# Substitutions in a minibinder against the mitochondrial 10 kDa heat shock protein

The target was the mitochondrial 10 kDa heat shock protein.

Target sequence: MAFRGFLPMMNRCLVRRAVAETKTAGGIMLPETSQSKLNIGEVLAIGEGQRVENGSLIPMSVSVGEKVLLPEFGGSEIELEGEKFMLYRDLDFLGKFH

Starting minibinder sequence: SRERRRLQAALERLIYRYIRRLRAKMTELLAFEDPSLVPALKAFARGAKEVERRFDEGEGSPEELRRAIAETERKAKELLARMARRIAELQ

Predicted structure:
């Protein structure tokens, strides 16, 4: 479904970047700058998938609500209701979190 | 040209096939809470995107692009093997 009136097309995904608060085993909070190695996002909306020339649909590999590992580059920034989000292709994600 | 179209199709098939496999392995590693191979995966993704950019912009001879495609596959296979070994160590 759409998120704030935005529905990604084809294989695109709308992603909110996560601001992670990470603690060590001793409970010490790590600075956000040291967390930039893991770009994590939450999938907020997905397209229908990618149509290929023969009409077949390559389905999305992610679902709304999943957390994903993002690449260090790519994606497009968009703003919806004063908040910034990212658009990525389904194939851009590097992994999923459970 | 016909050769560029063949190389384009080969690159697309390579990227599609290996990205899905690499992502599945990384998902397993993240489930073990082991991000140690994230930098290597990011480096691979950066390199693959650069090959795509060169191909899209018409840079390089067909032979150079053919070699770059082959090198991308070699790197993907090596990284898959590294990930598989790491997963086995964590089990």
């Amino acid at each position: 479904m759409a998120f704030r009136g935005f529905l990604p097309m084809m294989n695109r995904c709308l992603v909110r970047r996560a601001v992670a608060e990470t603690k060590t085993a001793g409970g010490i909070m790590l600075p956000e700058t040291s967390q930039s190695k893991l770009n994590i996002g939450e999938v907020l909306a997905i397209g229908e998938g990618q149509r290929v020339e023969n009409g077949s649909l390559i389905p999305m590999s992610v679902s709304v609500g999943e957390k994903v590992l993002l690449p260090e580059f790519g994606g497009s920034e968009i703003e919806l209701e004063g908040e910034k989000f990212m658009l990525y292709r389904d194939l851009d994600f590097l992994g999923k979190f459970h | 040209s016909r050769e560029r179209r063949r190389l384009q199709a080969a690159l697309e098939r390579l990227i599609y096939r290996y990205i899905r496999r690499l992502r599945a392995k990384m998902t397993e590693l993240l489930a073990f809470e082991d991000p140690s191979l994230v930098p290597a995966l990011k480096a691979f993704a950066r390199g693959a995107k650069e090959v795509e950019r060169r191909f899209d912009e018409g840079e390089g001879s067909p032979e150079e692009l053919r070699r770059a495609i082959a090198e991308t596959e070699r790197k993907a296979k090596e990284l898959l093997a590294r990930m598989a070994r790491r997963i086995a160590e964590l089990q």

All structures and binding outcomes here were predicted by computation, and none was measured.

## 1. R23F and L30F

Both substitutions lay in binder helix 1. Arg23 hydrogen-bonded to the target's Ser61 and Asp90 backbone and rested against Phe93, Leu94 and Gly95, while binder Leu30 sat against target Leu69, Gly95 and Phe97. With both phenylalanines in place, the binder was predicted to bind far worse than the start, which remained the working design. No reliable bound structure emerged. Lost hydrogen bonds or added bulk could each have been responsible.

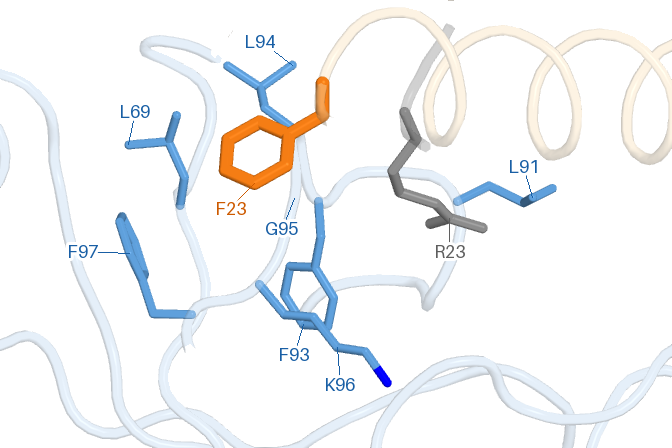
R23F near target Leu91, Phe93, Leu94 and Gly95, with the old side chain gray, the new one orange and target residues blue. Dashes in these pictures mark polar contacts in a single prediction; the description keeps to bonds found in a majority of the models.

## 2. M26W

Met26, in helix 1, lay against target Leu94. Tryptophan was evaluated there, and the computed call was strongly unfavorable. The mutant could not be placed on the target with confidence, possibly because a rigid indole did not fit where flexible methionine had.

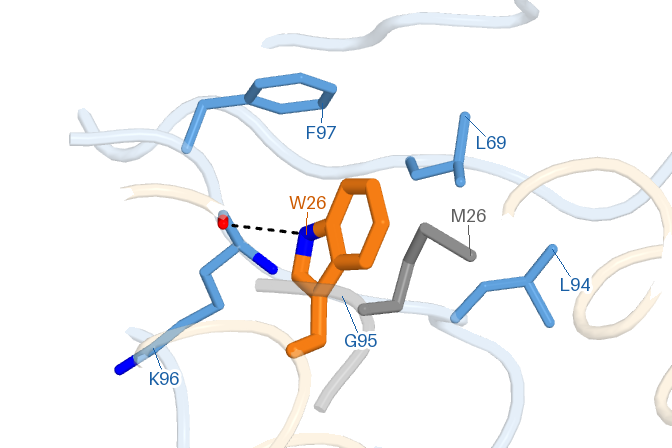
M26W beside target Leu69, Leu94 and Gly95.

## 3. Y16H

Tyr16, earlier in helix 1, touched target Ile58 and Leu91. According to the model, histidine likely had little effect on binding, so tyrosine stayed. His16 kept the Leu91 contact but not Ile58, and binder Arg23 lost touch with target Phe93. Neither lost contact seemed essential.

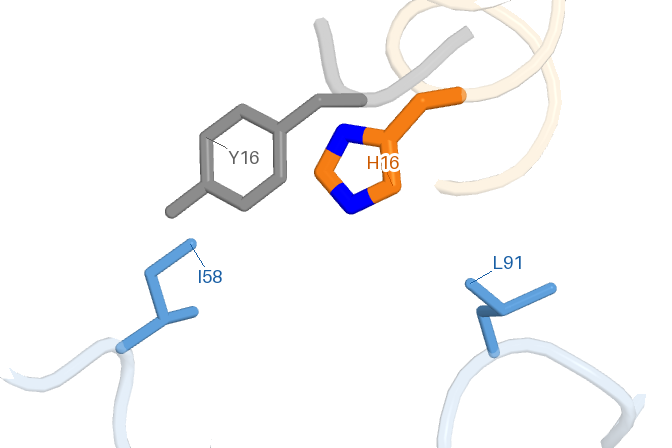
Y16H with target Ile58 and Leu91.

## 4. L30Y

Tyrosine replaced the helix 1 leucine that met target Leu69, Gly95 and Phe97. Against the working design, the predicted outcome was a large loss. There was no trustworthy complex to inspect, but a long ring with a polar tip may have been hard to accommodate on this nonpolar patch.

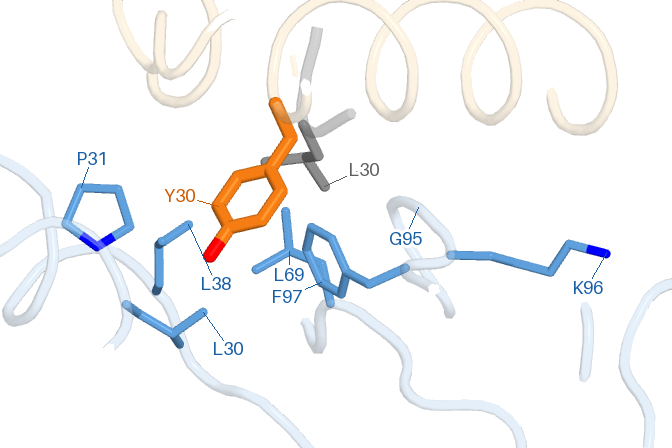
L30Y among target Leu38, Leu69, Gly95 and Phe97.

## 5. L30I

Here isoleucine took over the place of binder Leu30 against target Leu69, Gly95 and Phe97. In modelled binding, this mutant was severely impaired, and its position on the target was uncertain. Isoleucine matches leucine in size and is also hydrophobic, but it branches closer to the backbone and favors helices less. The result suggested that shape mattered here.

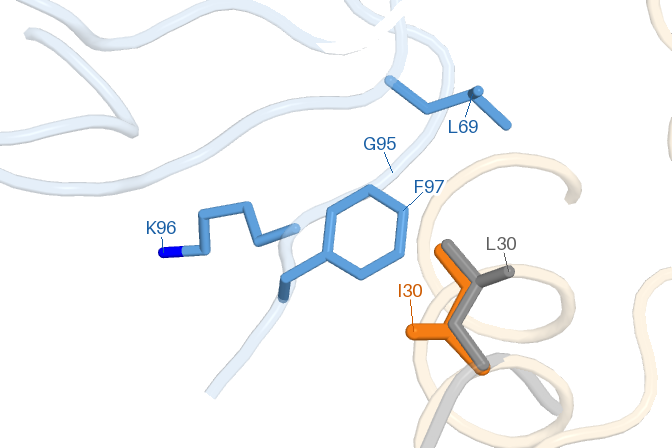
L30I with target Leu69, Gly95, Lys96 and Phe97.

## 6. L30F

Phenylalanine alone now replaced the same leucine, opposite target Leu69, Gly95 and Phe97. The substitution sharply compromised predicted affinity and left no credible binding mode, perhaps because the ring crowded a close fit. L30F was therefore enough to account for the first mutant's loss, leaving the effect of R23F unknown.

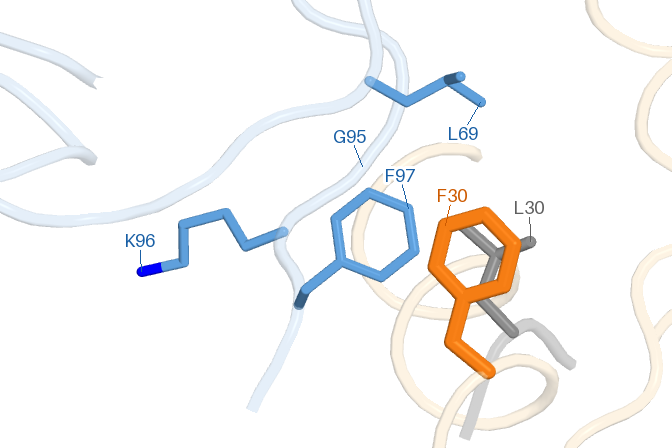
L30F facing target Leu69, Gly95 and Phe97.

## 7. L30W and K42H

This mutant changed Leu30, on its nonpolar patch, together with helix 2 residue Lys42, which hydrogen-bonded to the backbone of target Lys37 and leaned on Glu72. With both in place, the binder was expected to bind much worse. No dependable contacts could be read. Tryptophan was the likelier cause, given the other results at position 30, but K42H was not tested alone.

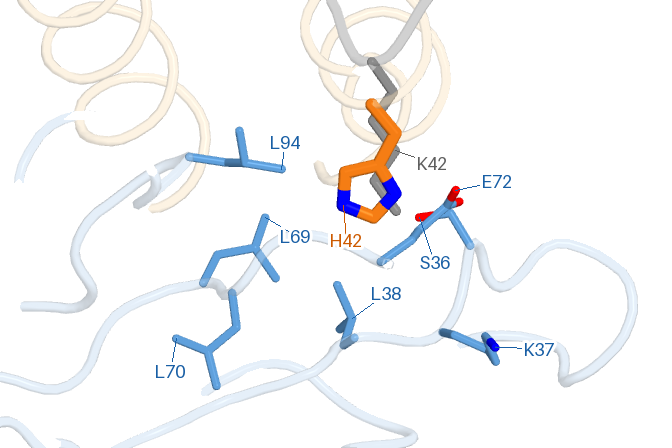
K42H near target Lys37, Leu38 and Glu72.

## 8. I15Q

Ile15, in helix 1, had no consistent contact with the target. When glutamine was evaluated, the computed call was strongly favorable, and I15Q entered the working design. Gln15 only grazed target Arg89 and Leu91, but a salt bridge appeared between binder Glu52 and target Arg89. A polar amide may have suited this charged edge better and helped the pair form, since its own light contacts hardly explained so large a gain.

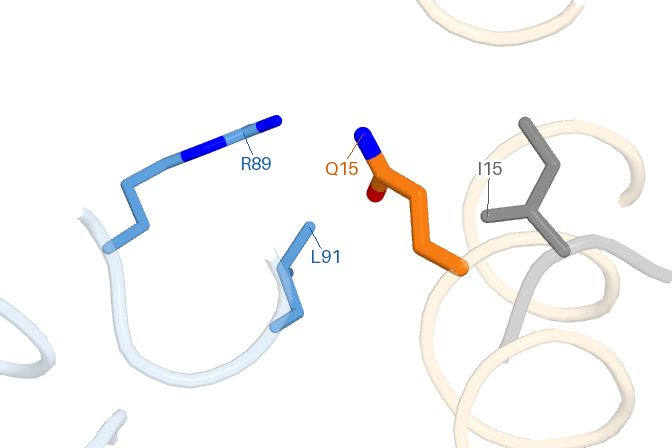
I15Q beside target Arg89 and Leu91.

## 9. K49L

Lys49, in helix 2, held its positive charge close to target Arg89. By the model's account, leucine likely diminished binding, and it was not kept. Leu49 removed the like-charge pairing and settled against target Phe73. Both changes looked helpful, so the contacts did not explain the loss.

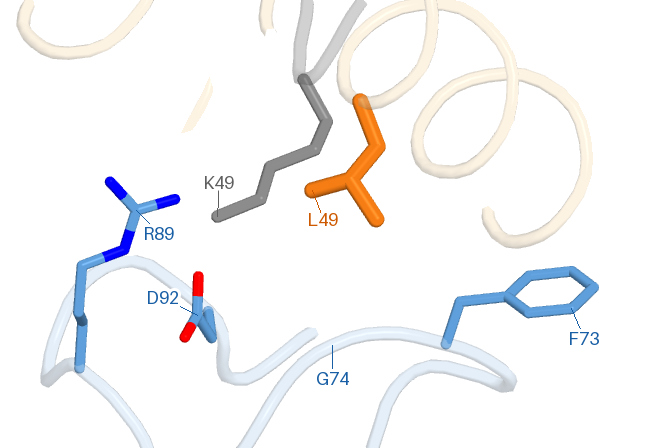
K49L with target Phe73, Arg89 and Asp92.

## 10. M26H and L30F

These helix 1 positions lay a turn apart, with Met26 on target Leu94 and Leu30 on target Leu69, Gly95 and Phe97. Relative to the working design, the predicted outcome was a heavy loss, with no convincing bound arrangement. L30F had already been damaging alone, so any extra cost of a polar histidine could not be separated out.

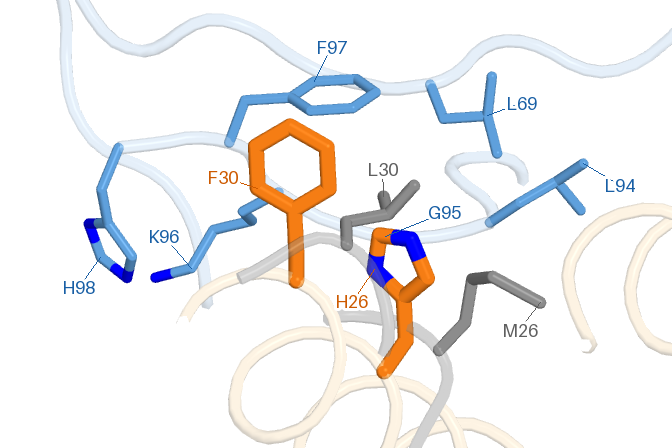
M26H and L30F against target Leu69, Leu94, Gly95 and Phe97.

## 11. L30E

Glutamate was placed where binder Leu30 contacted target Leu69, Gly95 and Phe97. As for predicted binding, the mutant was badly impaired. The model found no reliable placement, plausibly because a carboxylate would have to shed water against nonpolar groups while also giving up leucine's fit.

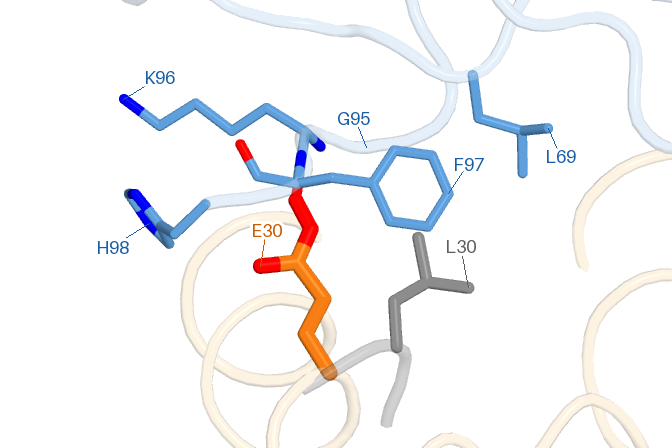
L30E near target Leu69, Gly95, Lys96 and Phe97.

## 12. R23Q and K49H

In the working design, Arg23 hydrogen-bonded to target Ser61 and the Asp90 backbone, formed a salt bridge with Asp90, and touched Phe93 and Leu94. Binder Lys49 still sat near target Arg89. The paired substitutions greatly boosted predicted affinity, and both were carried forward.

Gln23 hydrogen-bonded to the backbone of target Asp90, Leu91 and Phe93, and His49 lay against target Phe73. Binder Tyr16, Arg20 and Lys42 also gained contacts with target Gln50, Ser61 and Leu94, respectively. Glutamine's amide can both donate and accept hydrogen bonds, which may have matched this stretch of backbone better than arginine did. His49 relieved the charge pairing and reached Phe73, but Leu49 had done the same and fared worse. That hinted at a role for Gln23, although neither substitution was isolated.

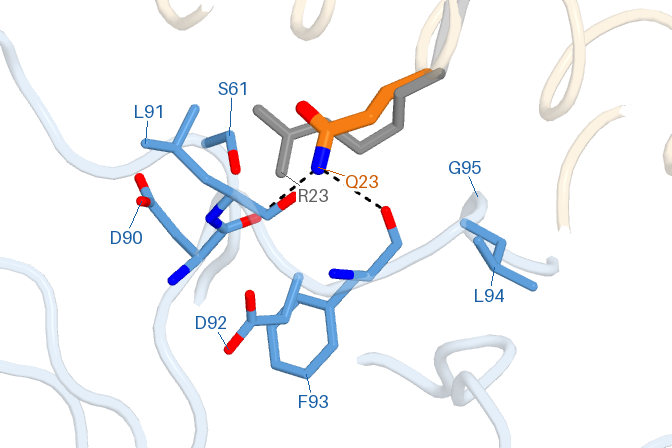
R23Q with target Ser61, Asp90, Leu91 and Phe93.

## 13. Q15I and M26G

In helix 1, Gln15 now rested on target Leu91, and Met26 on target Leu94. With isoleucine restored and methionine cut back to glycine, the binder was predicted to bind far worse. Ile15 still touched Leu91, but Gly26 only brushed target Leu94 and Gly95, and binder Leu41 lost its contact with Leu94. Glycine probably left a gap and loosened the helix. The mutant also reversed the favorable I15Q, however, so the loss could not be assigned to either change.

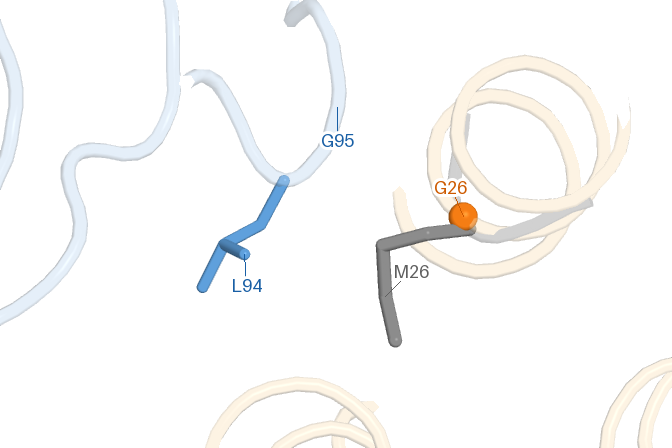
M26G beside target Leu94 and Gly95.

## 14. A45S

Ala45, in helix 2, touched target Phe73. Serine drew a neutral call from the model, and alanine was retained. Ser45 made only a glancing contact with target Leu94, suggesting that another small residue was tolerated even without the Phe73 contact.

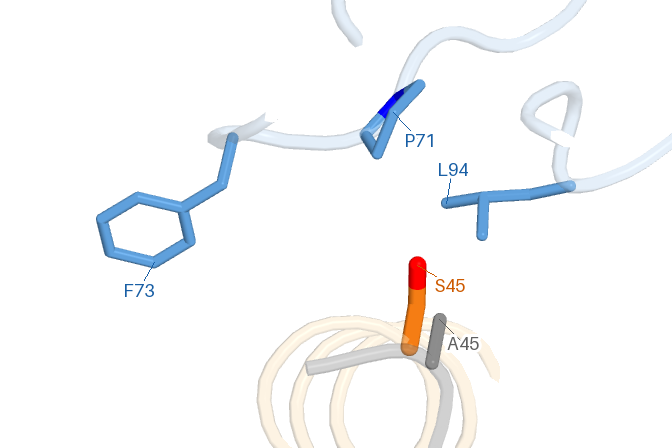
A45S near target Pro71, Phe73 and Leu94.

## 15. A45Q and E52F

Both sites lay in helix 2, where Ala45 met target Phe73 and Glu52 paired with target Arg89. The model indicated that these substitutions likely weakened binding, and neither was kept. Gln45 lay against target Leu94, Phe52 scarcely reached target Leu91, and binder Gln23 added packing on Leu91. Losing the salt bridge was a plausible cause, though the longer side chain at position 45 may have contributed.

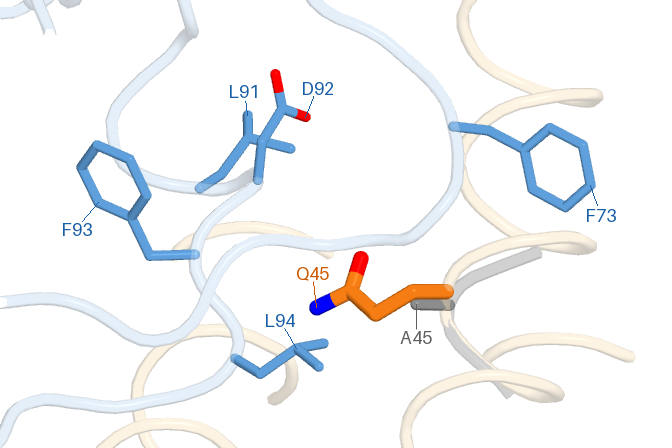
A45Q among target Phe73, Leu91 and Leu94.

## 16. P35Y and K42E

Pro35, in the loop between helices 1 and 2, had no persistent target contact in the working design. Binder Lys42 hydrogen-bonded to the target's Lys37 backbone, touched Glu72 and Leu94, and formed a salt bridge with Glu72. The predicted outcome against the working design was a gain, and both substitutions were adopted.

Tyr35 lay against target Leu38, which binder Val38 no longer touched. Glu42 ran along target Pro71, Glu72 and Phe73 and hydrogen-bonded to the Glu72 backbone, despite the nearby like charge. Farther away, binder Glu12 gained a hydrogen bond to the backbone of target Glu53, and binder Tyr16 reached target Val52. The new packing and backbone bonds may have outweighed the lost salt bridge, but each substitution's share was unresolved.

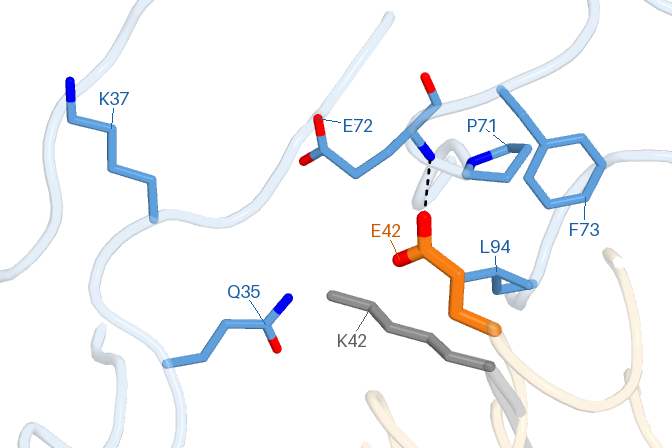
K42E with target Lys37, Pro71, Glu72 and Phe73.

## 17. R46M

Arg46, in helix 2, leaned on target Phe73. In computed binding, the methionine mutant was essentially unchanged, so arginine stayed. Met46 touched the same ring, suggesting that the nonpolar length of the side chain mattered more than its charge in this design.

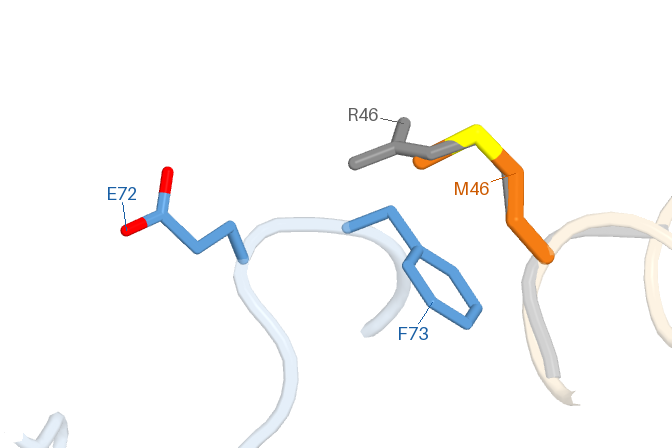
R46M beside target Glu72 and Phe73.

## The best design and what the predictions favored

Mutant 16 was the best overall. It carried I15Q, R23Q, P35Y, K42E and K49H, had a confidently modelled interface, and was predicted to bind far better than the start.

Final sequence: SRERRRLQAALERLQYRYIRRLQAKMTELLAFEDYSLVPALEAFARGAHEVERRFDEGEGSPEELRRAIAETERKAKELLARMARRIAELQ

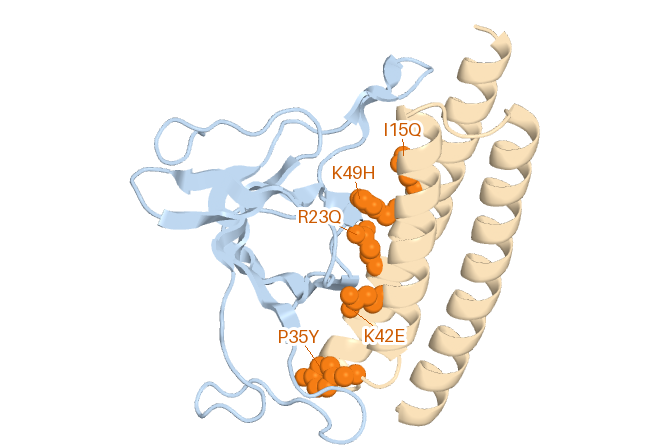
The whole final complex, with the target pale blue, the binder pale orange and side chains that differ from the start as orange spheres.

The predictions favored a closely fitted hydrophobic center, with binder Leu30 against target Leu69, Gly95 and Phe97, and binder Met26 and Leu41 against target Leu94. Around it, the best design bonded polar side chains to the target's backbone: Gln23 to Asp90, Leu91 and Phe93, Thr27 to Lys96, and Glu42 to Glu72.

Near target Arg89, the preferred combination was glutamine at binder position 15, the only substitution to give a gain alone, and glutamate at 52. Target Phe73 was covered by a small residue at 45, a long one at 46 and histidine at 49, while binder Tyr35 covered target Leu38. Gln23 with His49, and Tyr35 with Glu42, were supported only as pairs. Positions 16, 45 and 46 tolerated histidine, serine and methionine, respectively.

The predictions argued most firmly against replacing Leu30, whether with an aromatic residue, glutamate or even isoleucine. They also disfavored tryptophan at 26, leucine at 49, and the pairs Q15I with M26G and A45Q with E52F. Added hydrophobic bulk was no dependable route to better predicted binding.